Scientist: The surface this binder covers is a stretch of helices on a bacterial four helix bundle protein, where small and hydrophobic side chains lie among lysines and arginines. The binder is an 88-residue minibinder.

The target sequence is: METQIKEKIDKHVLIKRTKDFAHRCVKLCKALPEDWLGRHVRSQLMRCATSVAANYRAACISQTKPSFISKLGIVVEEADEACYWIEFIADEQLLTEHQCSGILHEAKELTSIFAASQKTARSNNKK

The starting binder is: MTLEEIFEEIEKIFGDIEEVEIAKELVEKYKKGEITKEELKEIIKKYPSNKSYHIAFILEFIGDEYDIDEADELGDLVFELAFEVENE

Predicted starting complex, target first:
Amino acid sequence: METQIKEKIDKHVLIKRTKDFAHRCVKLCKALPEDWLGRHVRSQLMRCATSVAANYRAACISQTKPSFISKLGIVVEEADEACYWIEFIADEQLLTEHQCSGILHEAKELTSIFAASQKTARSNNKK
Amino acid sequence: MTLEEIFEEIEKIFGDIEEVEIAKELVEKYKKGEITKEELKEIIKKYPSNKSYHIAFILEFIGDEYDIDEADELGDLVFELAFEVENE
Repeated sequence: METQIKEKIDKHVLIKRTKDFAHRCVKLCKALPEDWLGRHVRSQLMRCATSVAANYRAACISQTKPSFISKLGIVVEEADEACYWIEFIADEQLLTEHQCSGILHEAKELTSIFAASQKTARSNNKK
Repeated sequence: MTLEEIFEEIEKIFGDIEEVEIAKELVEKYKKGEITKEELKEIIKKYPSNKSYHIAFILEFIGDEYDIDEADELGDLVFELAFEVENE
């Protein structure tokens, strides 16, 4: 009973956190230049940020451990791709490092959290 | 803001992608009462689940950002149906 309640709360927190991350990506993308490169990067970052939030929500209601593990794999890949695009924005000076640093830190933290969660779920899926 | 203006902004945010166009069509039909849950599920069956989840998020974002209850309701419904279709 208590373990199920804690798991529900933890999932709710990460669902909100991934949604908040996607909204922060919107804010970053609005500041991008309106040229072809800025529009391309915006589309790429928004696709992967959206995918993180949506696929984590889907992972949380998965009916089986293999399905949960599979969905987390997608979330990890998309969060890591979000890191790539945010780094690209800073490296190409489309925005300043100061504008990118906080959201990049969050993208890296999310990637680590979901990779660790997937590793733990794989270890527990022996049963 | 008009729905057309909202979707112009959404396209600027999410890119010129099919999911934005689908979201626009669904919101228009849903507001007019021109689509049933059964019809919506048949539309969703045409897409990979990832695409349907993406559409659901865009709808939810529109509902939150522009305070459109119909978009929020539709976003949750699309997510639920996408999950059902994925697990059938």

Colleague: Every structure and outcome here is computed rather than measured, with each effect drawn from a comparison of predicted interfaces.

Scientist: The binder's K12 has a backbone hydrogen bond to target R42, and its N50 hydrogen-bonds to target N55. What happens to binding with K12→E and N50→Q?

Colleague: Predicted binding increases greatly, and this mutant becomes the current lead. E12 keeps the backbone bond, while Q50 leaves target N55 to rest against I74. Binder F14 gains a backbone hydrogen bond to target S43, and binder I17 settles on target M46 and R47, though a few contacts elsewhere are lost. Better seating may explain the gain, but neither mutation can be credited alone.

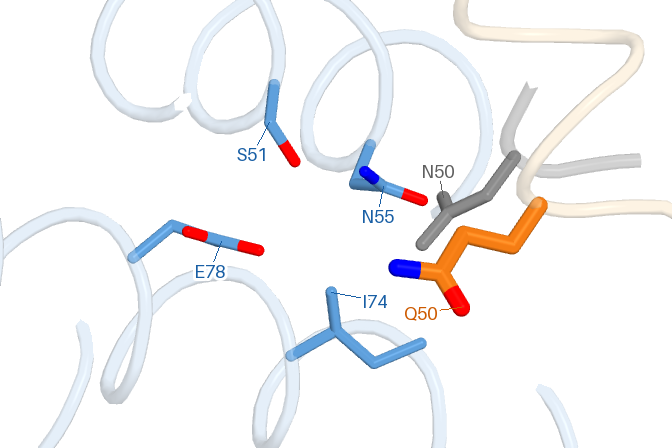
N50→Q, with the old side chain gray, the new one orange, and target S51, N55, I74 and E78 blue. The close-ups each come from a single predicted structure, whose polar contacts are dashed; the discussion ignores those that don't recur across predictions.

Scientist: Binder F57 lies against target K19, T50, A53 and A54. With F57→I, would the complex be more or less stable?

Colleague: Less stable, by prediction. Isoleucine reaches only the two alanines. Such small residues probably leave a shallow hollow that takes a broad ring to cover.

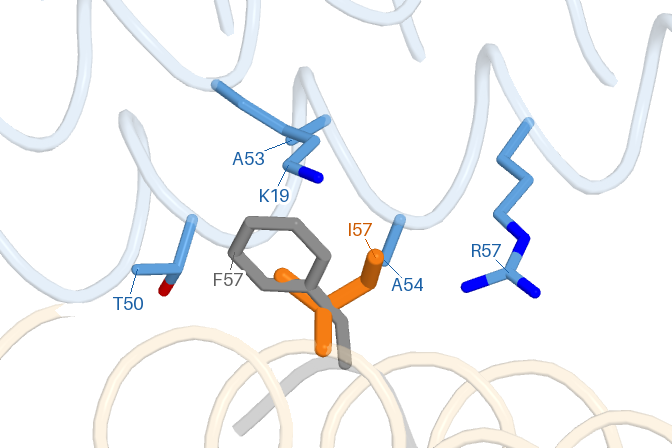
F57→I beside target K19, T50, A53 and A54.

Scientist: Binder E12 has just its backbone bond to target R42. Does E12→Y strengthen or weaken the complex?

Colleague: It weakens the modelled complex. Tyrosine adds contacts with target K30, E34 and R42, but binder F14 loses its bond to target S43, and binder I17 leaves target M46 and R47. The ring's new contacts may come at its neighbors' expense.

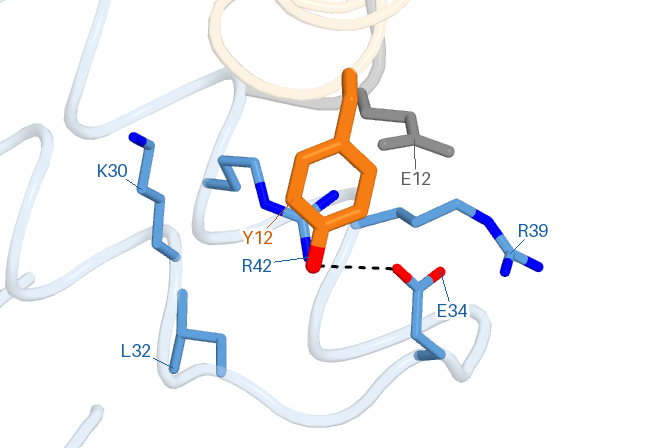
E12→Y near target K30, E34 and R42.

Scientist: Binder F79 rests on target R57 and I61. Can I order F79→L without worrying about losing binding?

Colleague: No, binding is expected to drop sharply. Leucine still meets target R57 but misses I61, and binder I17 loses its contacts too. Leucine may suit this spot poorly because it offers the arginine neither a flat face nor a polar partner.

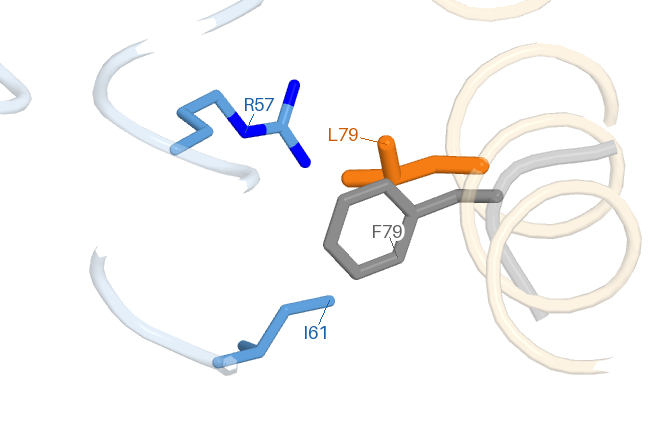
F79→L opposite target R57 and I61.

Scientist: Binder I58 only grazes target T50. Is binding preserved in the I58→V mutant?

Colleague: Yes, essentially preserved in the prediction, so the current lead stays. Valine makes no lasting contact with the target, and there was probably little to lose.

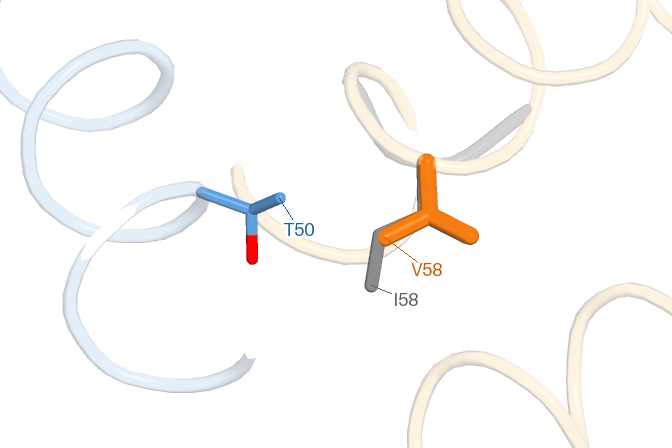
I58→V near target T50.

Scientist: Binder I17, in a loop, touches target M46 and R47, and binder D64 forms a salt bridge with target K19. What do I17→L and D64→M do to binding?

Colleague: Predicted binding stays put, and neither is kept. Leucine holds only target R47, methionine brushes target H23, and binder F57 picks up target A22. The lost contacts seem either dispensable or compensated.

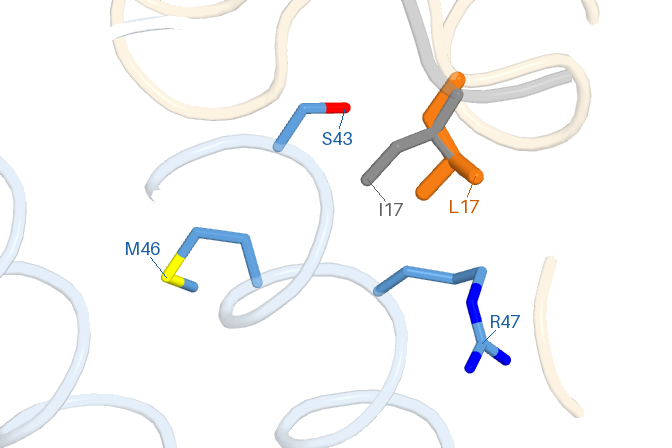
I17→L beside target S43, M46 and R47.

Scientist: Binder H54 sits against target R47, T50, S51 and A54, hydrogen-bonding to T50 and the backbone of S51. Would H54→M make the complex more or less stable?

Colleague: Less stable, as modelled. Methionine touches only target R47 and T50, both hydrogen bonds vanish, and the binder shifts position. Histidine's polar ring probably helps hold the helices in register.

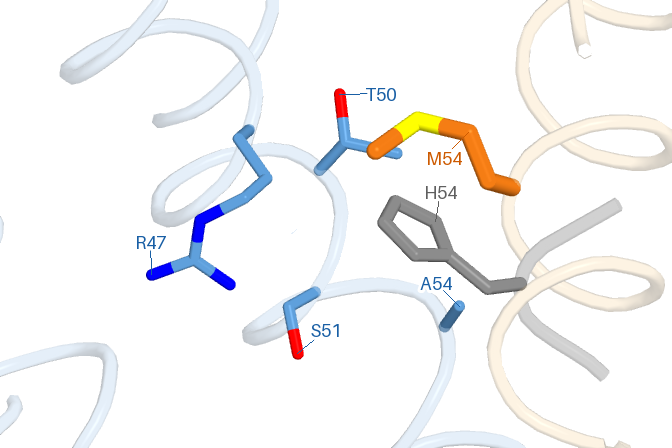
H54→M among target R47, T50, S51 and A54.

Scientist: Binder F14 leans on target M46 and has that backbone bond to S43. Does F14→V strengthen or weaken the complex?

Colleague: Neither, in the prediction, and it isn't adopted. Valine retains both contacts, and binder D16 adds a backbone bond to target S43, while some contacts elsewhere fade. A smaller hydrophobic residue seems sufficient here.

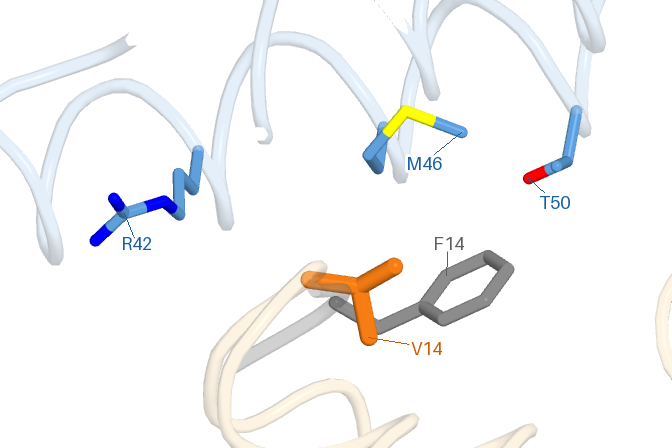
F14→V near target R42, M46 and T50.

Scientist: Binder E11 has no stable contact with the target, while binder E60 forms salt bridges with target K19 and R57. Is E11→L with E60→F safe to order?

Colleague: No, predicted binding falls steeply. L11 stays clear of the target, and F60 lies against target R57 with both salt bridges gone. Losing that charge pairing is a plausible cause, but this mutant doesn't separate the two mutations.

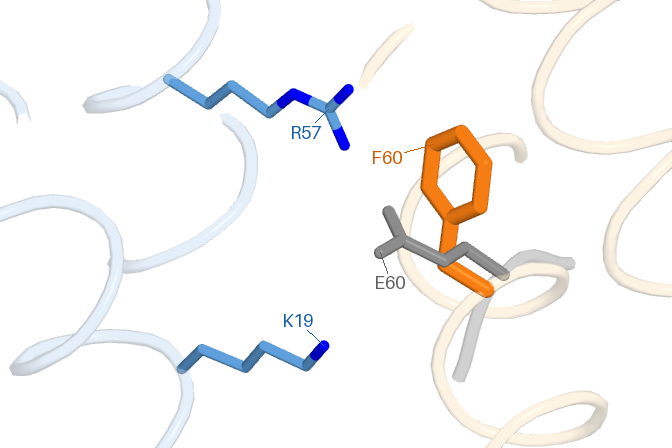
E60→F beside target K19 and R57.

Scientist: Back to binder F57, spanning target K19, T50, A53 and A54, and binder I58, just reaching T50. Does binding survive F57→Y with I58→T?

Colleague: It's predicted to be reduced. Tyrosine covers the same residues, T58 has no steady partner, and binder H54 loses its bond to the backbone of target S51. Added hydroxyls may be costly to bury here, though either mutation could be responsible.

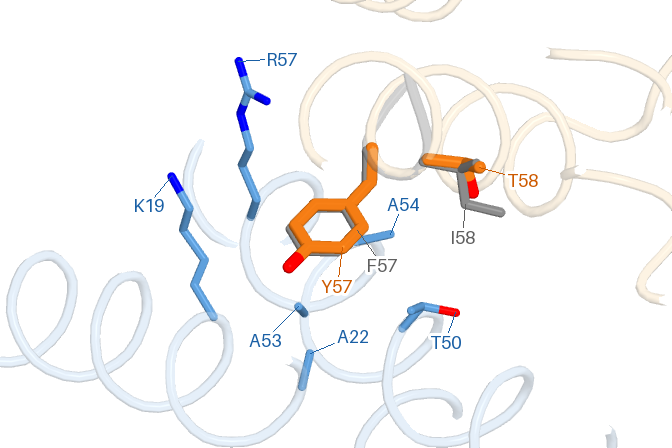
F57→Y and I58→T facing target K19, T50, A53 and A54.

Scientist: Binder E86 makes a salt bridge with target K71. What happens to binding if E86→R goes in?

Colleague: Computed binding decreases greatly. Arginine puts a positive charge beside the lysine, and the distant binder residues F14 and I17 lose contacts as well. Turning attraction into repulsion is the likely reason.

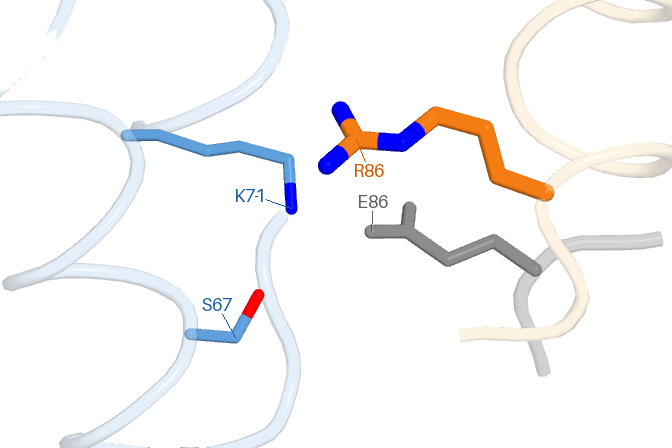
E86→R near target S67 and K71.

Scientist: Binder Y53 contacts target A58 and K71, and binder F79 covers target R57 and I61. Would the complex be more or less stable with Y53→V and F79→D?

Colleague: Far less stable, the prediction says. Valine only skims the surface, and aspartate forms a salt bridge with target R57 but leaves I61. Removing two rings probably costs more packing than the new charge pairing repays, though their shares are unknown.

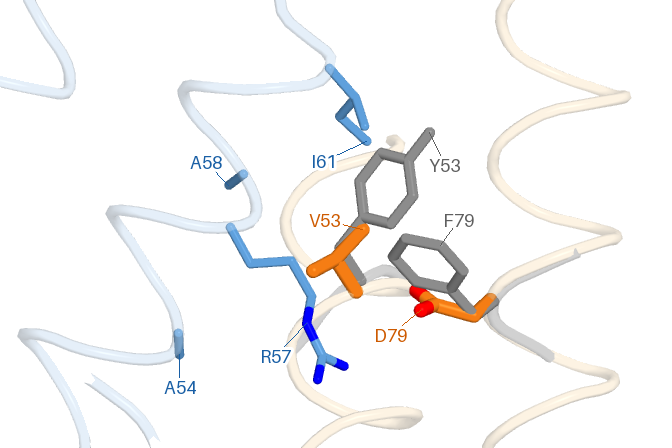
Y53→V and F79→D near target A54, R57, A58 and I61, with the old binder laid onto the new pose.

Scientist: Binder I13 nestles against target V26 and K30, and binder I58 lightly touches target T50. Do I13→M and I58→V strengthen or weaken the complex?

Colleague: They're predicted to weaken it. Methionine keeps target V26 but exchanges K30 for R42 and M46, and V58 falls out of contact. Since I58→V alone was neutral, methionine is the likelier cause, perhaps because a flexible chain fits less snugly than a branched one.

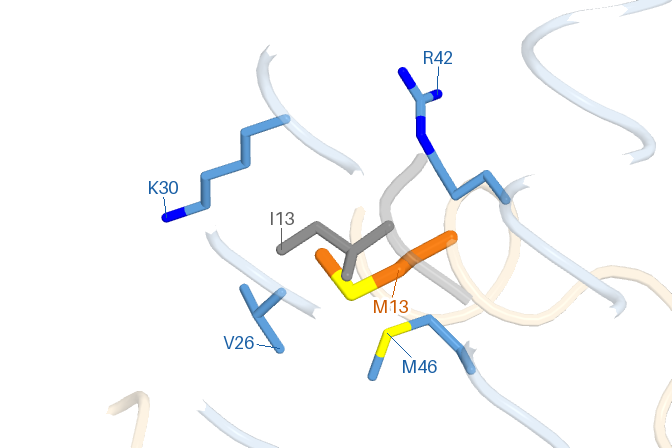
I13→M among target V26, K30, R42 and M46.

Scientist: Binder Q50 rests on target I74, and binder F57 covers target K19, T50 and the alanine pair. Can I order Q50→R with F57→V without risking binding?

Colleague: No, expect binding to drop. Arginine keeps target I74 and adds a salt bridge to E78, but valine reaches only target A53 and A54. That echoes F57→I, so the missing ring is the likelier problem.

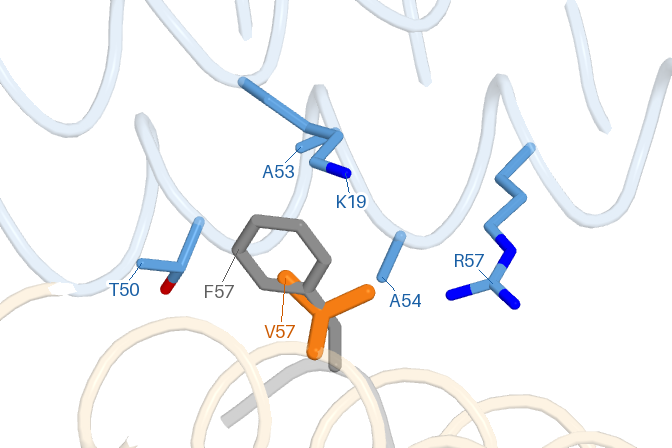
F57→V beside target K19, T50, A53 and A54.

Scientist: Binder E60 pairs with target K19 and R57, and binder F61 lies on target A22, H23 and V26. Is binding preserved with E60→F and F61→L?

Colleague: Yes, modelled binding is essentially preserved, and the current lead stands. F60 gives up both salt bridges and leans on target R57, while L61 touches target H23 and V26. So those bridges aren't indispensable. Leucine may offset their loss, or E11→L may have contributed to the earlier fall.

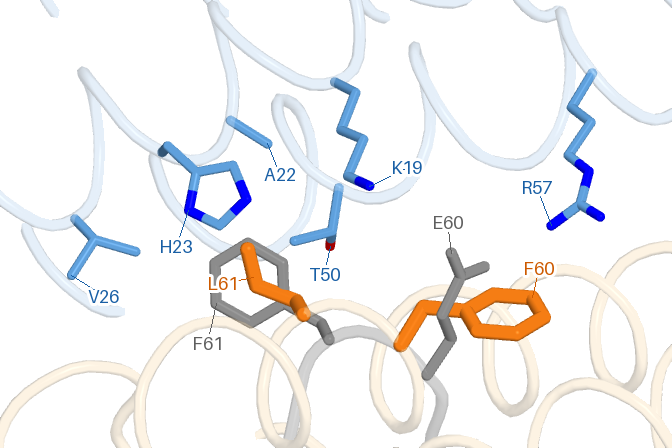
E60→F and F61→L near target K19, A22, H23, V26 and R57.

Scientist: What happens to binding with F61→L alone, replacing that ring on target A22, H23 and V26?

Colleague: Predicted binding increases, and this mutant becomes the current lead. Leucine holds target A22 and H23 but releases V26. Binder F57, I58 and E60 gain packing against target A22, T50 and K19, respectively, so the smaller side chain may let the helix settle closer. The comparison also suggests that E60→F cancelled this benefit.

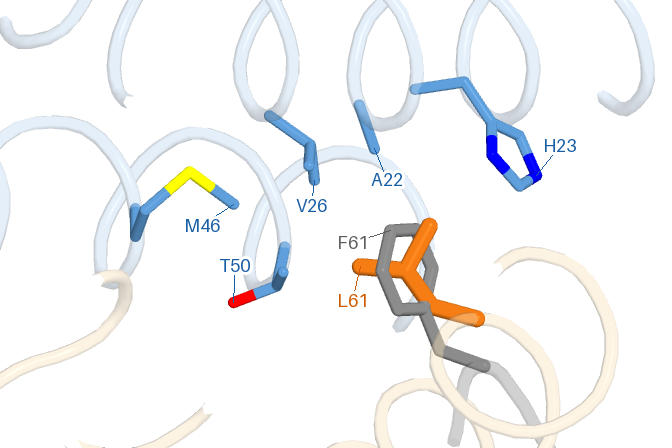
F61→L facing target A22, H23 and V26.

Scientist: Binder D76 just brushes target R57, while binder F79 sits on target R57 and I61. Would D76→S with F79→Q leave the complex more or less stable?

Colleague: About equally stable in the model, and neither is carried forward. Serine has no lasting contact, and glutamine hydrogen-bonds to target R57. That bond may substitute for the ring's packing as leucine could not, although the surrounding sequence also differs.

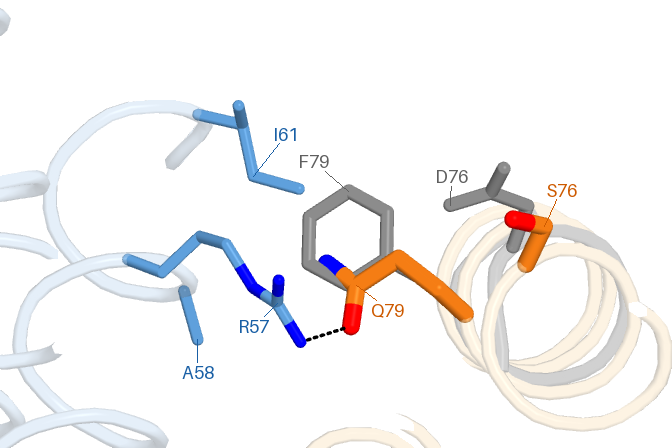
F79→Q and D76→S near target R57, A58 and I61.

Scientist: In the binder's loops, G15 hardly meets target S43, and binder E34 has no steady target partner. Do G15→E and E34→K strengthen or weaken the complex?

Colleague: Neither, as computed, so the current lead stays. E15 gains a salt bridge to target R39 and a backbone bond to S43, but binder F14 loses its own bond to that serine. Binder K34 stays out of contact. The gains and the loss may roughly balance.

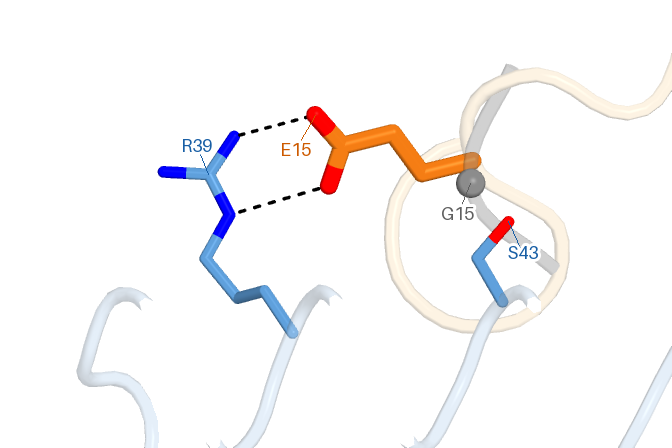
G15→E beside target R39 and S43.

Scientist: Which design comes out best overall?

Colleague: The one carrying K12→E, N50→Q and F61→L. It is predicted to bind far better than the start, with a confidently modelled interface.

Its sequence is: MTLEEIFEEIEEIFGDIEEVEIAKELVEKYKKGEITKEELKEIIKKYPSQKSYHIAFILELIGDEYDIDEADELGDLVFELAFEVENE

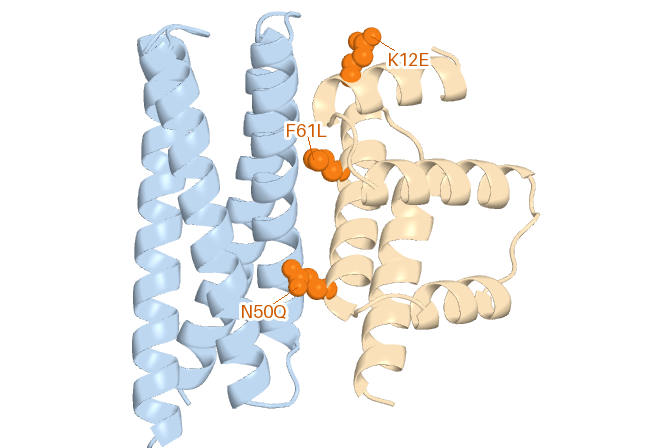
The final complex, with the target pale blue, the binder pale orange, and the side chains changed by K12→E, N50→Q and F61→L as orange spheres.

Scientist: So what does this target want from a binder?

Colleague: At the center, the predictions favor phenylalanine at binder position 57 over target A53 and A54, histidine at 54 hydrogen-bonding to target T50, and leucine rather than phenylalanine at 61. They favor glutamates at binder positions 60 and 86, the first facing target K19 and R57, the second target K71. Binder E12 and Q50 are supported as a pair.

On the flanks, they favor isoleucine at binder position 13 and tolerate valine at 14. Binder position 79 does well with phenylalanine against target R57 and I61, or glutamine when accompanied by binder S76. They argue against leucine at 79, removing the rings at 53 and 79 together, shrinking 57, methionine at 54, tyrosine at 12 and a positive charge at 86. Extra contacts alone don't reliably improve predicted binding, especially when neighboring ones are lost.